# A nanobody against a Streptomyces barstar family protein

How does a binder hold on to a surface where oily leucines lie among charged side chains? Burying the leucines is favorable, but each polar group stripped of water needs a new partner. This is the problem posed by our target, a barstar family protein from Streptomyces, at a site spanning a helix, a loop and neighboring strands.

Target sequence: MTFVGEEEIARLLTDAPLEKLFLLRLRTKGSGDREAIFEAFRRDLPMDPPVQTAHSWEALSDSLFGGLLSLASTRVVILWEDAAQHESLRAGATGEALSILTEVAELLSSPQVTGGNSKLVAVLIPVGVEH

Starting nanobody: QVQLVESGGGLVRPGGSLRLSCAASGSTSIPDVMGWYRQAPGKQRELVARITSKGSTNYADSVKGRFTISRDNAKNAVYLQMNSLKPEDTAVYYCNAVLWDGTVENYWGQGTQVTVSS

Predicted structure:
């Protein structure tokens, strides 16, 4: 994952069609609660099979992998809004979610795992105006 | 459907000023980014300035210090104050709005002519 500023986000939004990027906006709205994160994944990220009542991180991870693999684009950016507002990106439900995003991105980069249909998936975490 | 309507273009002498306005209609949400691009005859369209819904700005080097972008989120409008105009600023100026809710959607105005000439 990579930390990015507001101007970099604006550039990505305006240039994404030219760079053939598929942009996904993950919005947890400042919550580190497990159910809120599950709801954000179901709402904002592609899930295949669909995850309507997922109760495990493993099921969420499997559905995210399937959903991302089925996208036509080979270059995907996940912008996780409000991730930097949590106490720690490596703890609790936020840490589990970040681990899933990074693990799935790594799996999708493997031609062996994807059967030659690998994808570049970047996870971007915005940092707000700092002062 | 979102429609962008530009206004404020015209003919002005070198050193003069113009203020461009653009309003986005048909949108129920505030555009994540609004901006101005320009295209001179025989050239590709280039960024002039853009502004985010939070007010962060970016300018082309050729206009820094002379142009100021601003927006009114309540009106879904963007403005470009163009001071110290030069003949090189002559172009059709296009309004742009970017909405991102699930997918990224770019909208463009039809353009307004700015001519800087003696």
């Amino acid at each position: 994952m990579t930390f990015v500023g507001e101007e970099e986000i604006a550039r990505l939004l305006t240039d994404a069609p030219l760079e053939k990027l598929f942009l996904l906006r993950l919005r947890t709205k400042g919550s580190g609660d497990r159910e809120a994160i599950f709801e954000a994944f179901r709402r904002d990220l592609p899930m295949d099979p669909p995850v309507q009542t997922a109760h495990s991180w493993e099921a969420l991870s499997d559905s995210l992998f399937g959903g991302l693999l089925s996208l036509a684009s080979t270059r995907v950016v996940i912008l996780w809004e409000d991730a930097a507002q949590h106490e720690s990106l490596r703890a609790g439900a936020t840490g589990e979610a970040l681990s899933i995003l990074t693990e799935v991105a790594e799996l999708l980069s493997s031609p062996q795992v994807t059967g030659g249909n690998s994808k570049l998936v970047a996870v971007l975490i915005p940092v707000g105006v700092e002062h | 459907q979102v429609q962008l309507v530009e206004s404020g273009g015209g003919l002005v002498r070198p050193g003069g000023s113009l203020r461009l306005s653009c309003a986005a209609s048909g949108s129920t949400s505030i555009p994540d980014v609004m901006g101005w691009y320009r295209q001179a005859p025989g050239k590709q369209r280039e960024l002039v300035a853009r502004i985010t819904s939070k007010g962060s700005t970016n300018y082309a080097d050729s206009v820094k210090g002379r142009f100021t972008i601003s927006r009114d989120n309540a009106k879904n409008a963007v403005y470009l104050q163009m001071n110290s105009l030069k003949p090189e600023d002559t172009a059709v100026y296009y309004c742009n709005a970017v909405l991102w809710d699930g997918t990224v959607e770019n909208y463009w105005g039809q353009g307004t002519q700015v001519t800087v000439s003696s």

Every structure and every effect on binding here is computed, not measured. Residues are numbered sequentially along each chain, not by an antibody scheme. Each step edits the reference, meaning the best design so far.

## CDR3 and the target's strands

Step 1 is W100→F. The binder's W100 lies against target L13, L23, L24, R25 and L79, and its backbone hydrogen-bonds to R25. Do you expect phenylalanine to hold the target more firmly?

Prediction: No, less firmly. No reliable bound arrangement emerges, so the edit is dropped. The smaller ring probably covers too little of this broad, leucine-rich patch.

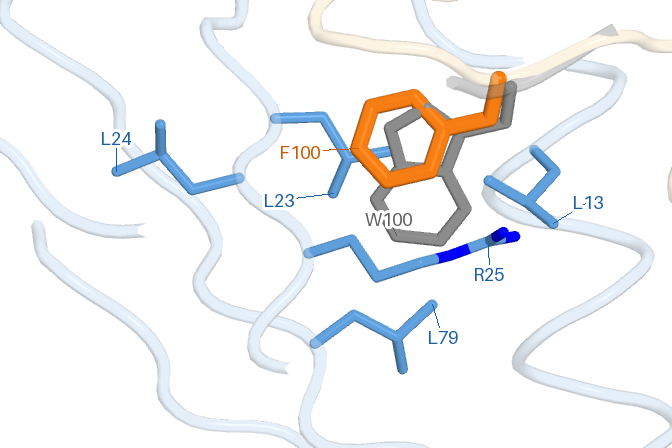
W100→F beside target L13, L23, L24, R25 and L79, with the old side chain gray, the new one orange and target residues blue. Throughout, dashed lines are the polar contacts of just the one model drawn; the description keeps to bonds found in a majority of the models.

Step 2 is D101→Q, at an aspartate that only grazes target R27. True or false: this costs some predicted binding.

Prediction: False; binding is about the same, and the reference stays. Glutamine makes no lasting contact, suggesting that the charge here contributes little.

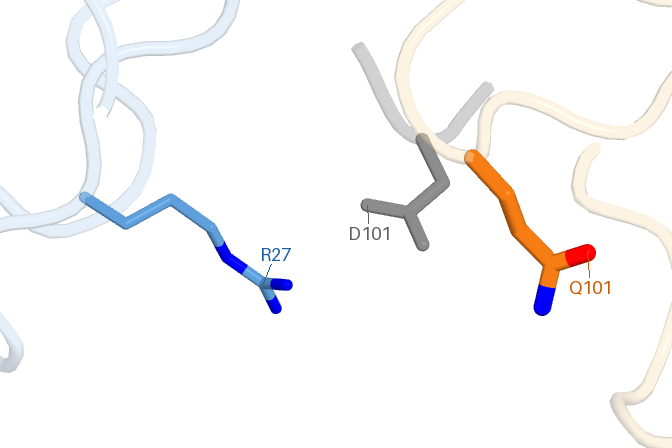
D101→Q near target R27.

## CDR1, CDR2 and the helix

Step 3 is R50→Q in CDR2, where the arginine rests against target R11. Would you expect a worse binder or a better one?

Prediction: Worse. The complex becomes uncertain, and R50 stays. Separating two positive charges might seem helpful, so this contact does not readily explain the loss.

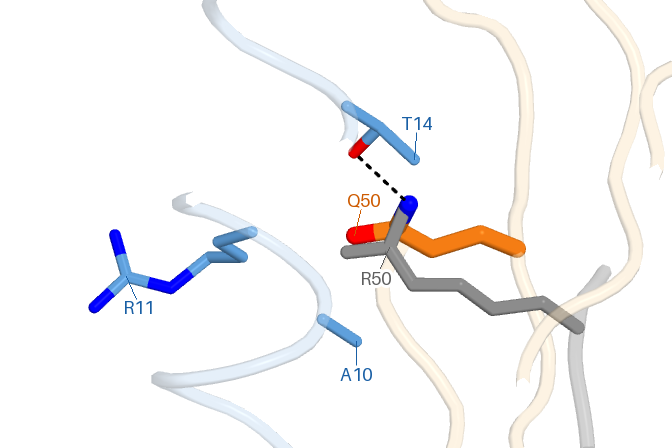
R50→Q with target A10, R11 and T14.

Step 4 pairs V33→I in CDR1 with R50→N. The valine touches target A10, and the arginine touches target R11. Is the modelled grip firmer than the reference's?

Prediction: No, weaker. The nanobody cannot be placed with confidence, and neither edit is kept. Losing arginine may be the cause, as in step 3, but isoleucine could also contribute.

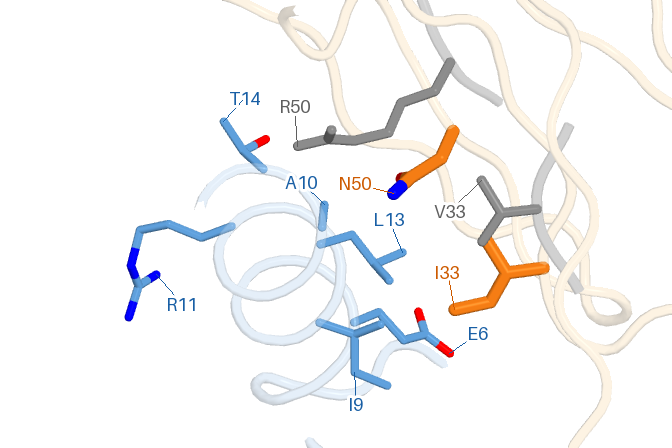
V33→I and R50→N with target E6, I9, A10, R11, L13 and T14.

## Along the helix and its flanks

Step 5 combines S56→P in CDR2 with V98→L in CDR3. The serine sits against target E6, the valine against target L13. True or false: the pair gives up some predicted binding.

Prediction: True, binding is lost. There is no dependable placement, and both edits are discarded. Proline may distort the loop, or leucine may fit poorly; their effects cannot be separated.

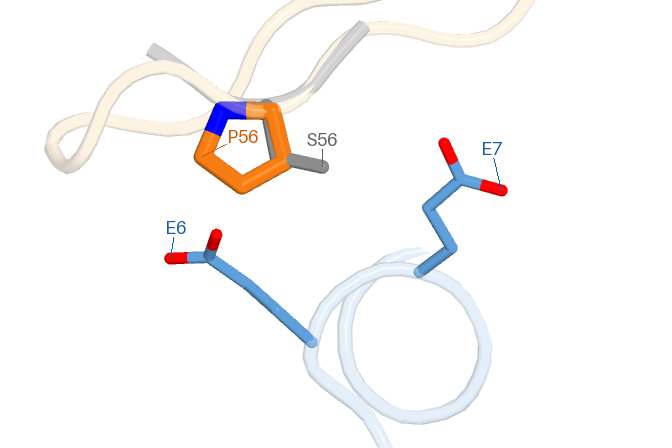
S56→P near target E6 and E7, with the variant overlaid on the earlier design's pose.

Step 6 makes V98→I and N106→R, both in CDR3. The valine contacts target L13, while the asparagine just brushes target L13, T14 and P17. Would computed binding get worse or better?

Prediction: Far better, and this becomes the reference. I98 touches target L13 and T14, while R106 hydrogen-bonds to the backbone of target L13 and leans on P17. Either added bulk or the new hydrogen bond could be responsible.

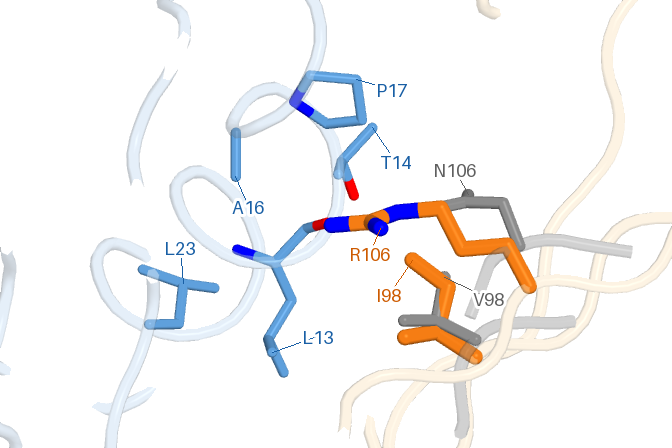
V98→I and N106→R with target L13, T14, A16, P17 and L23.

Step 7 is S56→V alone, replacing the serine beside target E6. What do you think: is the target held more firmly in the model?

Prediction: No, far less firmly. No convincing complex forms, and serine stays. A branched, nonpolar side chain may crowd the glutamate or shield it from water.

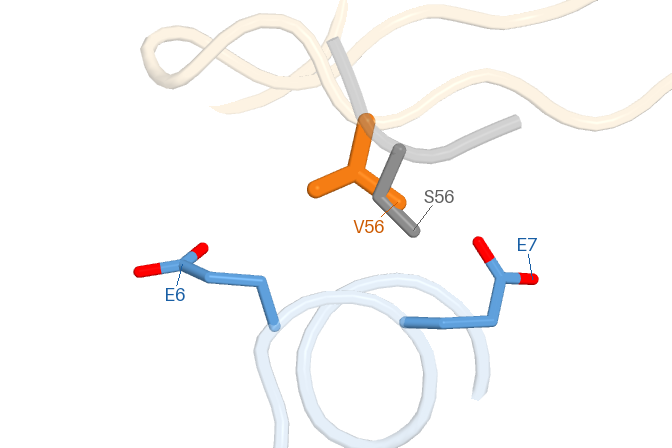
S56→V beside target E6 and E7.

Step 8 is W100→Y, at the tryptophan spanning target L13, L23, L24, R25 and L79. True or false: modelled binding suffers.

Prediction: True, and heavily. The binder's position is unresolved, so W100 stays. Like phenylalanine, tyrosine probably cannot replace the surface of two fused rings.

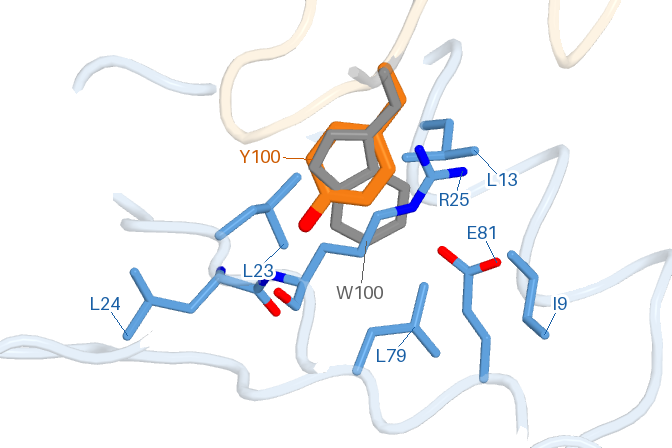
W100→Y among target residues including L13, L23, L24, R25 and L79.

Step 9 is I98→V, trimming the isoleucine that touches target L13 and T14 while keeping the binder's R106. Should we expect worse binding or better?

Prediction: Better, giving a new reference. V98 still touches both residues. R106 leaves target P17 and gains a hydrogen bond to the backbone of target L12. The binder's V104 shifts from target L13 to L18, and its R50 sits close to the like charge of target R11.

The smaller valine may let CDR3 settle more favorably. Since only N106→R now separates the reference from the start, that edit earns the credit for the predicted gain.

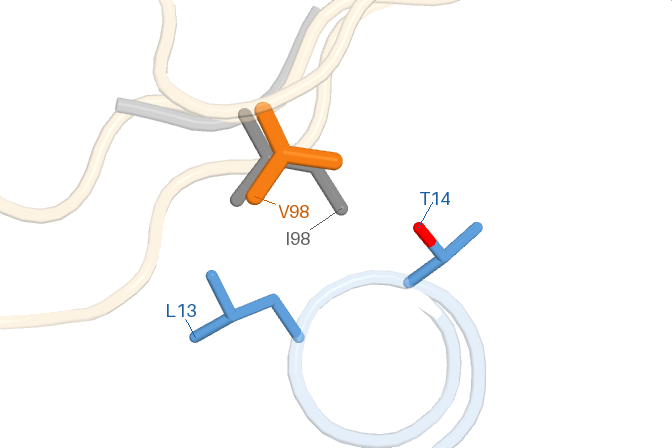
I98→V against target L13 and T14.

## The two ends of the helix

Step 10 joins G102→N with R106→N. The glycine has no stable target contact. The arginine hydrogen-bonds to the backbone of target L12, L13, T14 and A16 and lies against T14, D15 and L18. Do you expect a firmer hold?

Prediction: No, a far weaker one, and the reference stands. N102 only skims target L23 and R27, and N106 scarcely reaches target L13, T14 and P17. The binder's V104 also loses target L18. Asparagine is probably too short to engage the carbonyls at the helix's end.

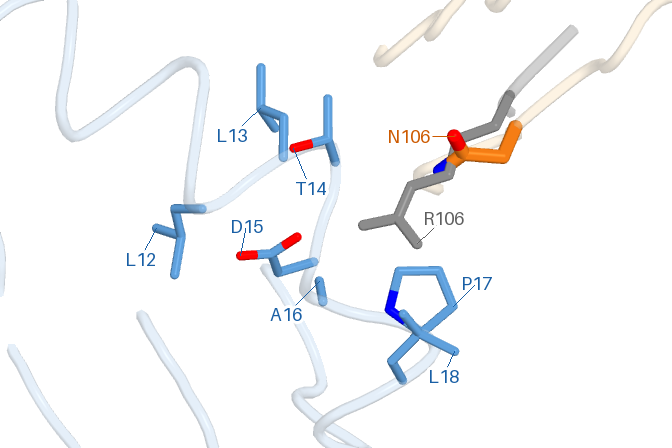
R106→N with target L12 through L18.

Step 11 is N58→S in CDR2, where the asparagine touches and hydrogen-bonds to target E7. True or false: shortening it costs predicted binding.

Prediction: False; binding is roughly retained, and the reference is unchanged. Serine touches E7 without the hydrogen bond, and the binder's R50 gains contact with target A10. That bond appears dispensable, perhaps because water can replace it.

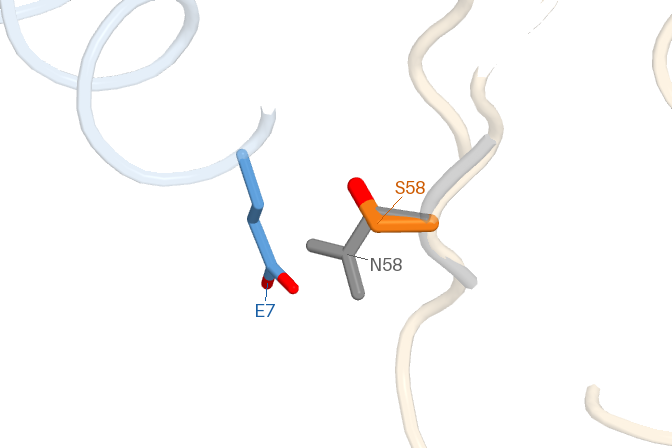
N58→S beside target E7.

Step 12 combines P31→F in CDR1 with R106→N. The proline has no persistent target contact, whereas the arginine engages the backbone of target L12, L13, T14 and A16. Would the modelled binder be worse or better?

Prediction: Far worse, so neither edit is kept. F31 finds no steady partner, N106 again only grazes the target, and V104 loses target L18. The edit shared with step 10, removing arginine, is the likely cause.

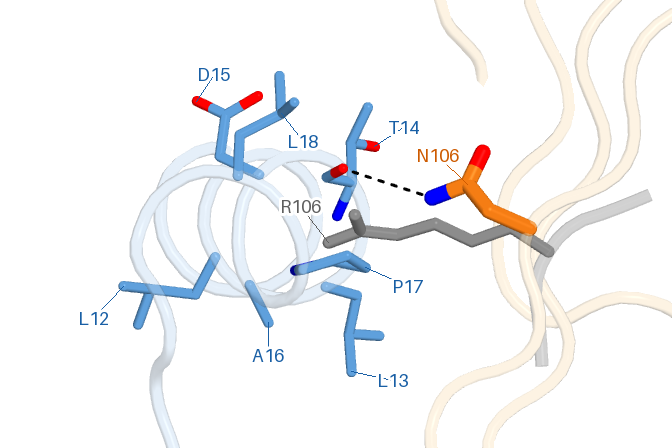
R106→N alongside the target stretch from L12 to L18.

Step 13 is N58→R, replacing the asparagine hydrogen-bonded to target E7. Does a positive charge here give a firmer computed hold?

Prediction: No, about as firm, and N58 stays. Arginine forms a salt bridge with E7, the binder's S56 gains a hydrogen bond to target E6, and its R50 is no longer close to target R11. The cost of dehydrating and ordering a long, charged side chain may cancel these gains.

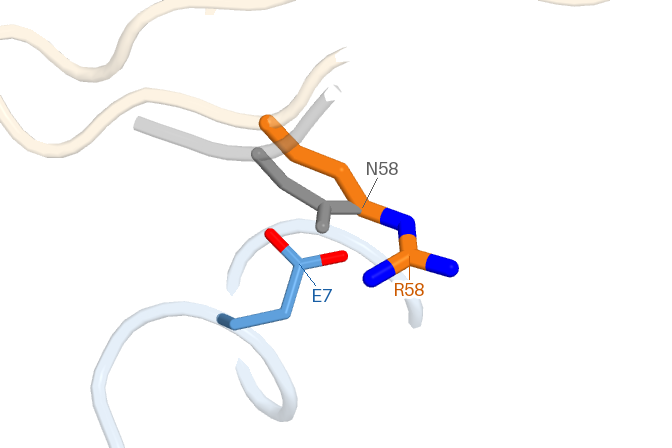
N58→R beside target E7.

## The leucine patch and the polar contacts

Step 14 tries W100→Y with valine now at binder position 98. The tryptophan still covers target L13, L23, L24, R25 and L79. True or false: in this setting, the edit costs predicted binding.

Prediction: True, a great deal, and W100 remains. Tyrosine adds hydrogen bonds to the backbone of target L24 and R25 but no longer packs against L24 or L79. The binder's T52 also loses its hydrogen bond to target E6. The new polar bonds apparently cannot repay the lost packing.

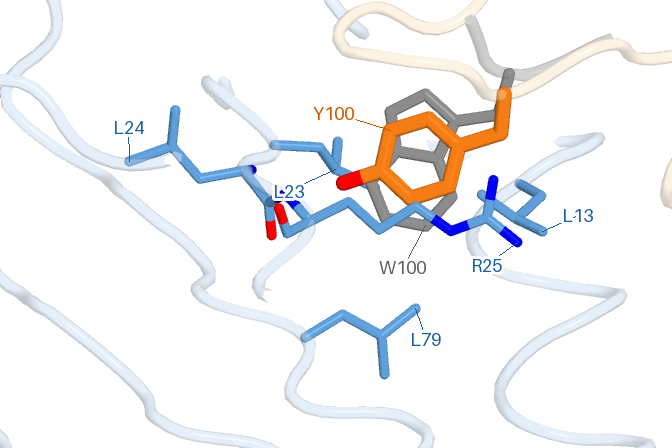
W100→Y with target L13, L23, L24, R25 and L79.

Step 15 pairs S56→V, beside target E6, with R106→D, at the arginine bonded to the backbone where the target's helix ends. Would you expect worse binding or better?

Prediction: Far worse. No trustworthy arrangement appears, and both edits are dropped. Valine is already unfavorable alone in step 7, and aspartate cannot donate arginine's hydrogen bonds, so both plausibly contribute.

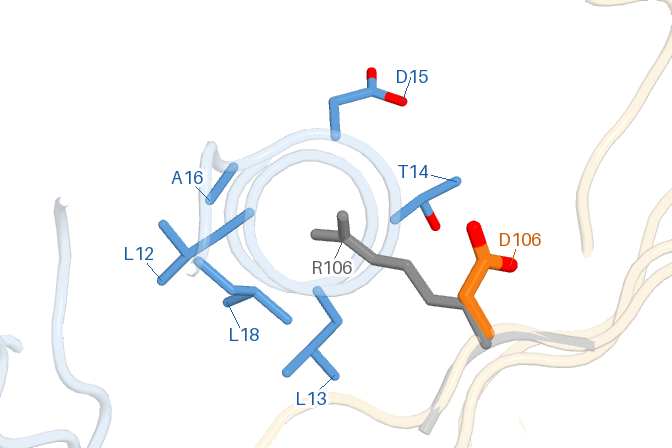
R106→D with target L12 through A16 and L18, with the variant overlaid on the earlier design's pose.

## The whole interface

The best design is the reference from step 9, whose only net edit is N106→R. Its predicted binding is far better than the start's, and its interface is modelled with moderate confidence.

Final sequence: QVQLVESGGGLVRPGGSLRLSCAASGSTSIPDVMGWYRQAPGKQRELVARITSKGSTNYADSVKGRFTISRDNAKNAVYLQMNSLKPEDTAVYYCNAVLWDGTVERYWGQGTQVTVSS

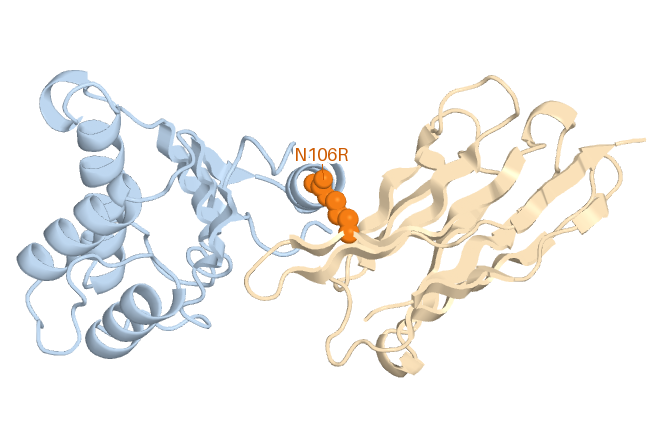
The final complex, with the target pale blue, the binder pale orange and the side chain from N106→R as orange spheres.

What does this target want? The predictions favor two anchors in the binder's CDR3. Tryptophan at 100 spreads across the leucine patch. Arginine at 106 reaches the backbone at the helix's C-terminal end, where exposed carbonyls generally welcome a positive hydrogen-bond donor.

Around these anchors, the predictions favor valine over isoleucine at binder position 98, a small polar serine at 56, and arginine at 50, which forms a salt bridge with target D15 in the final model. Binder positions 58 and 101 tolerate the edits tried, without clear gain. The predictions argue against smaller rings at 100, short side chains at 106, valine at 56 and neutral amides at 50.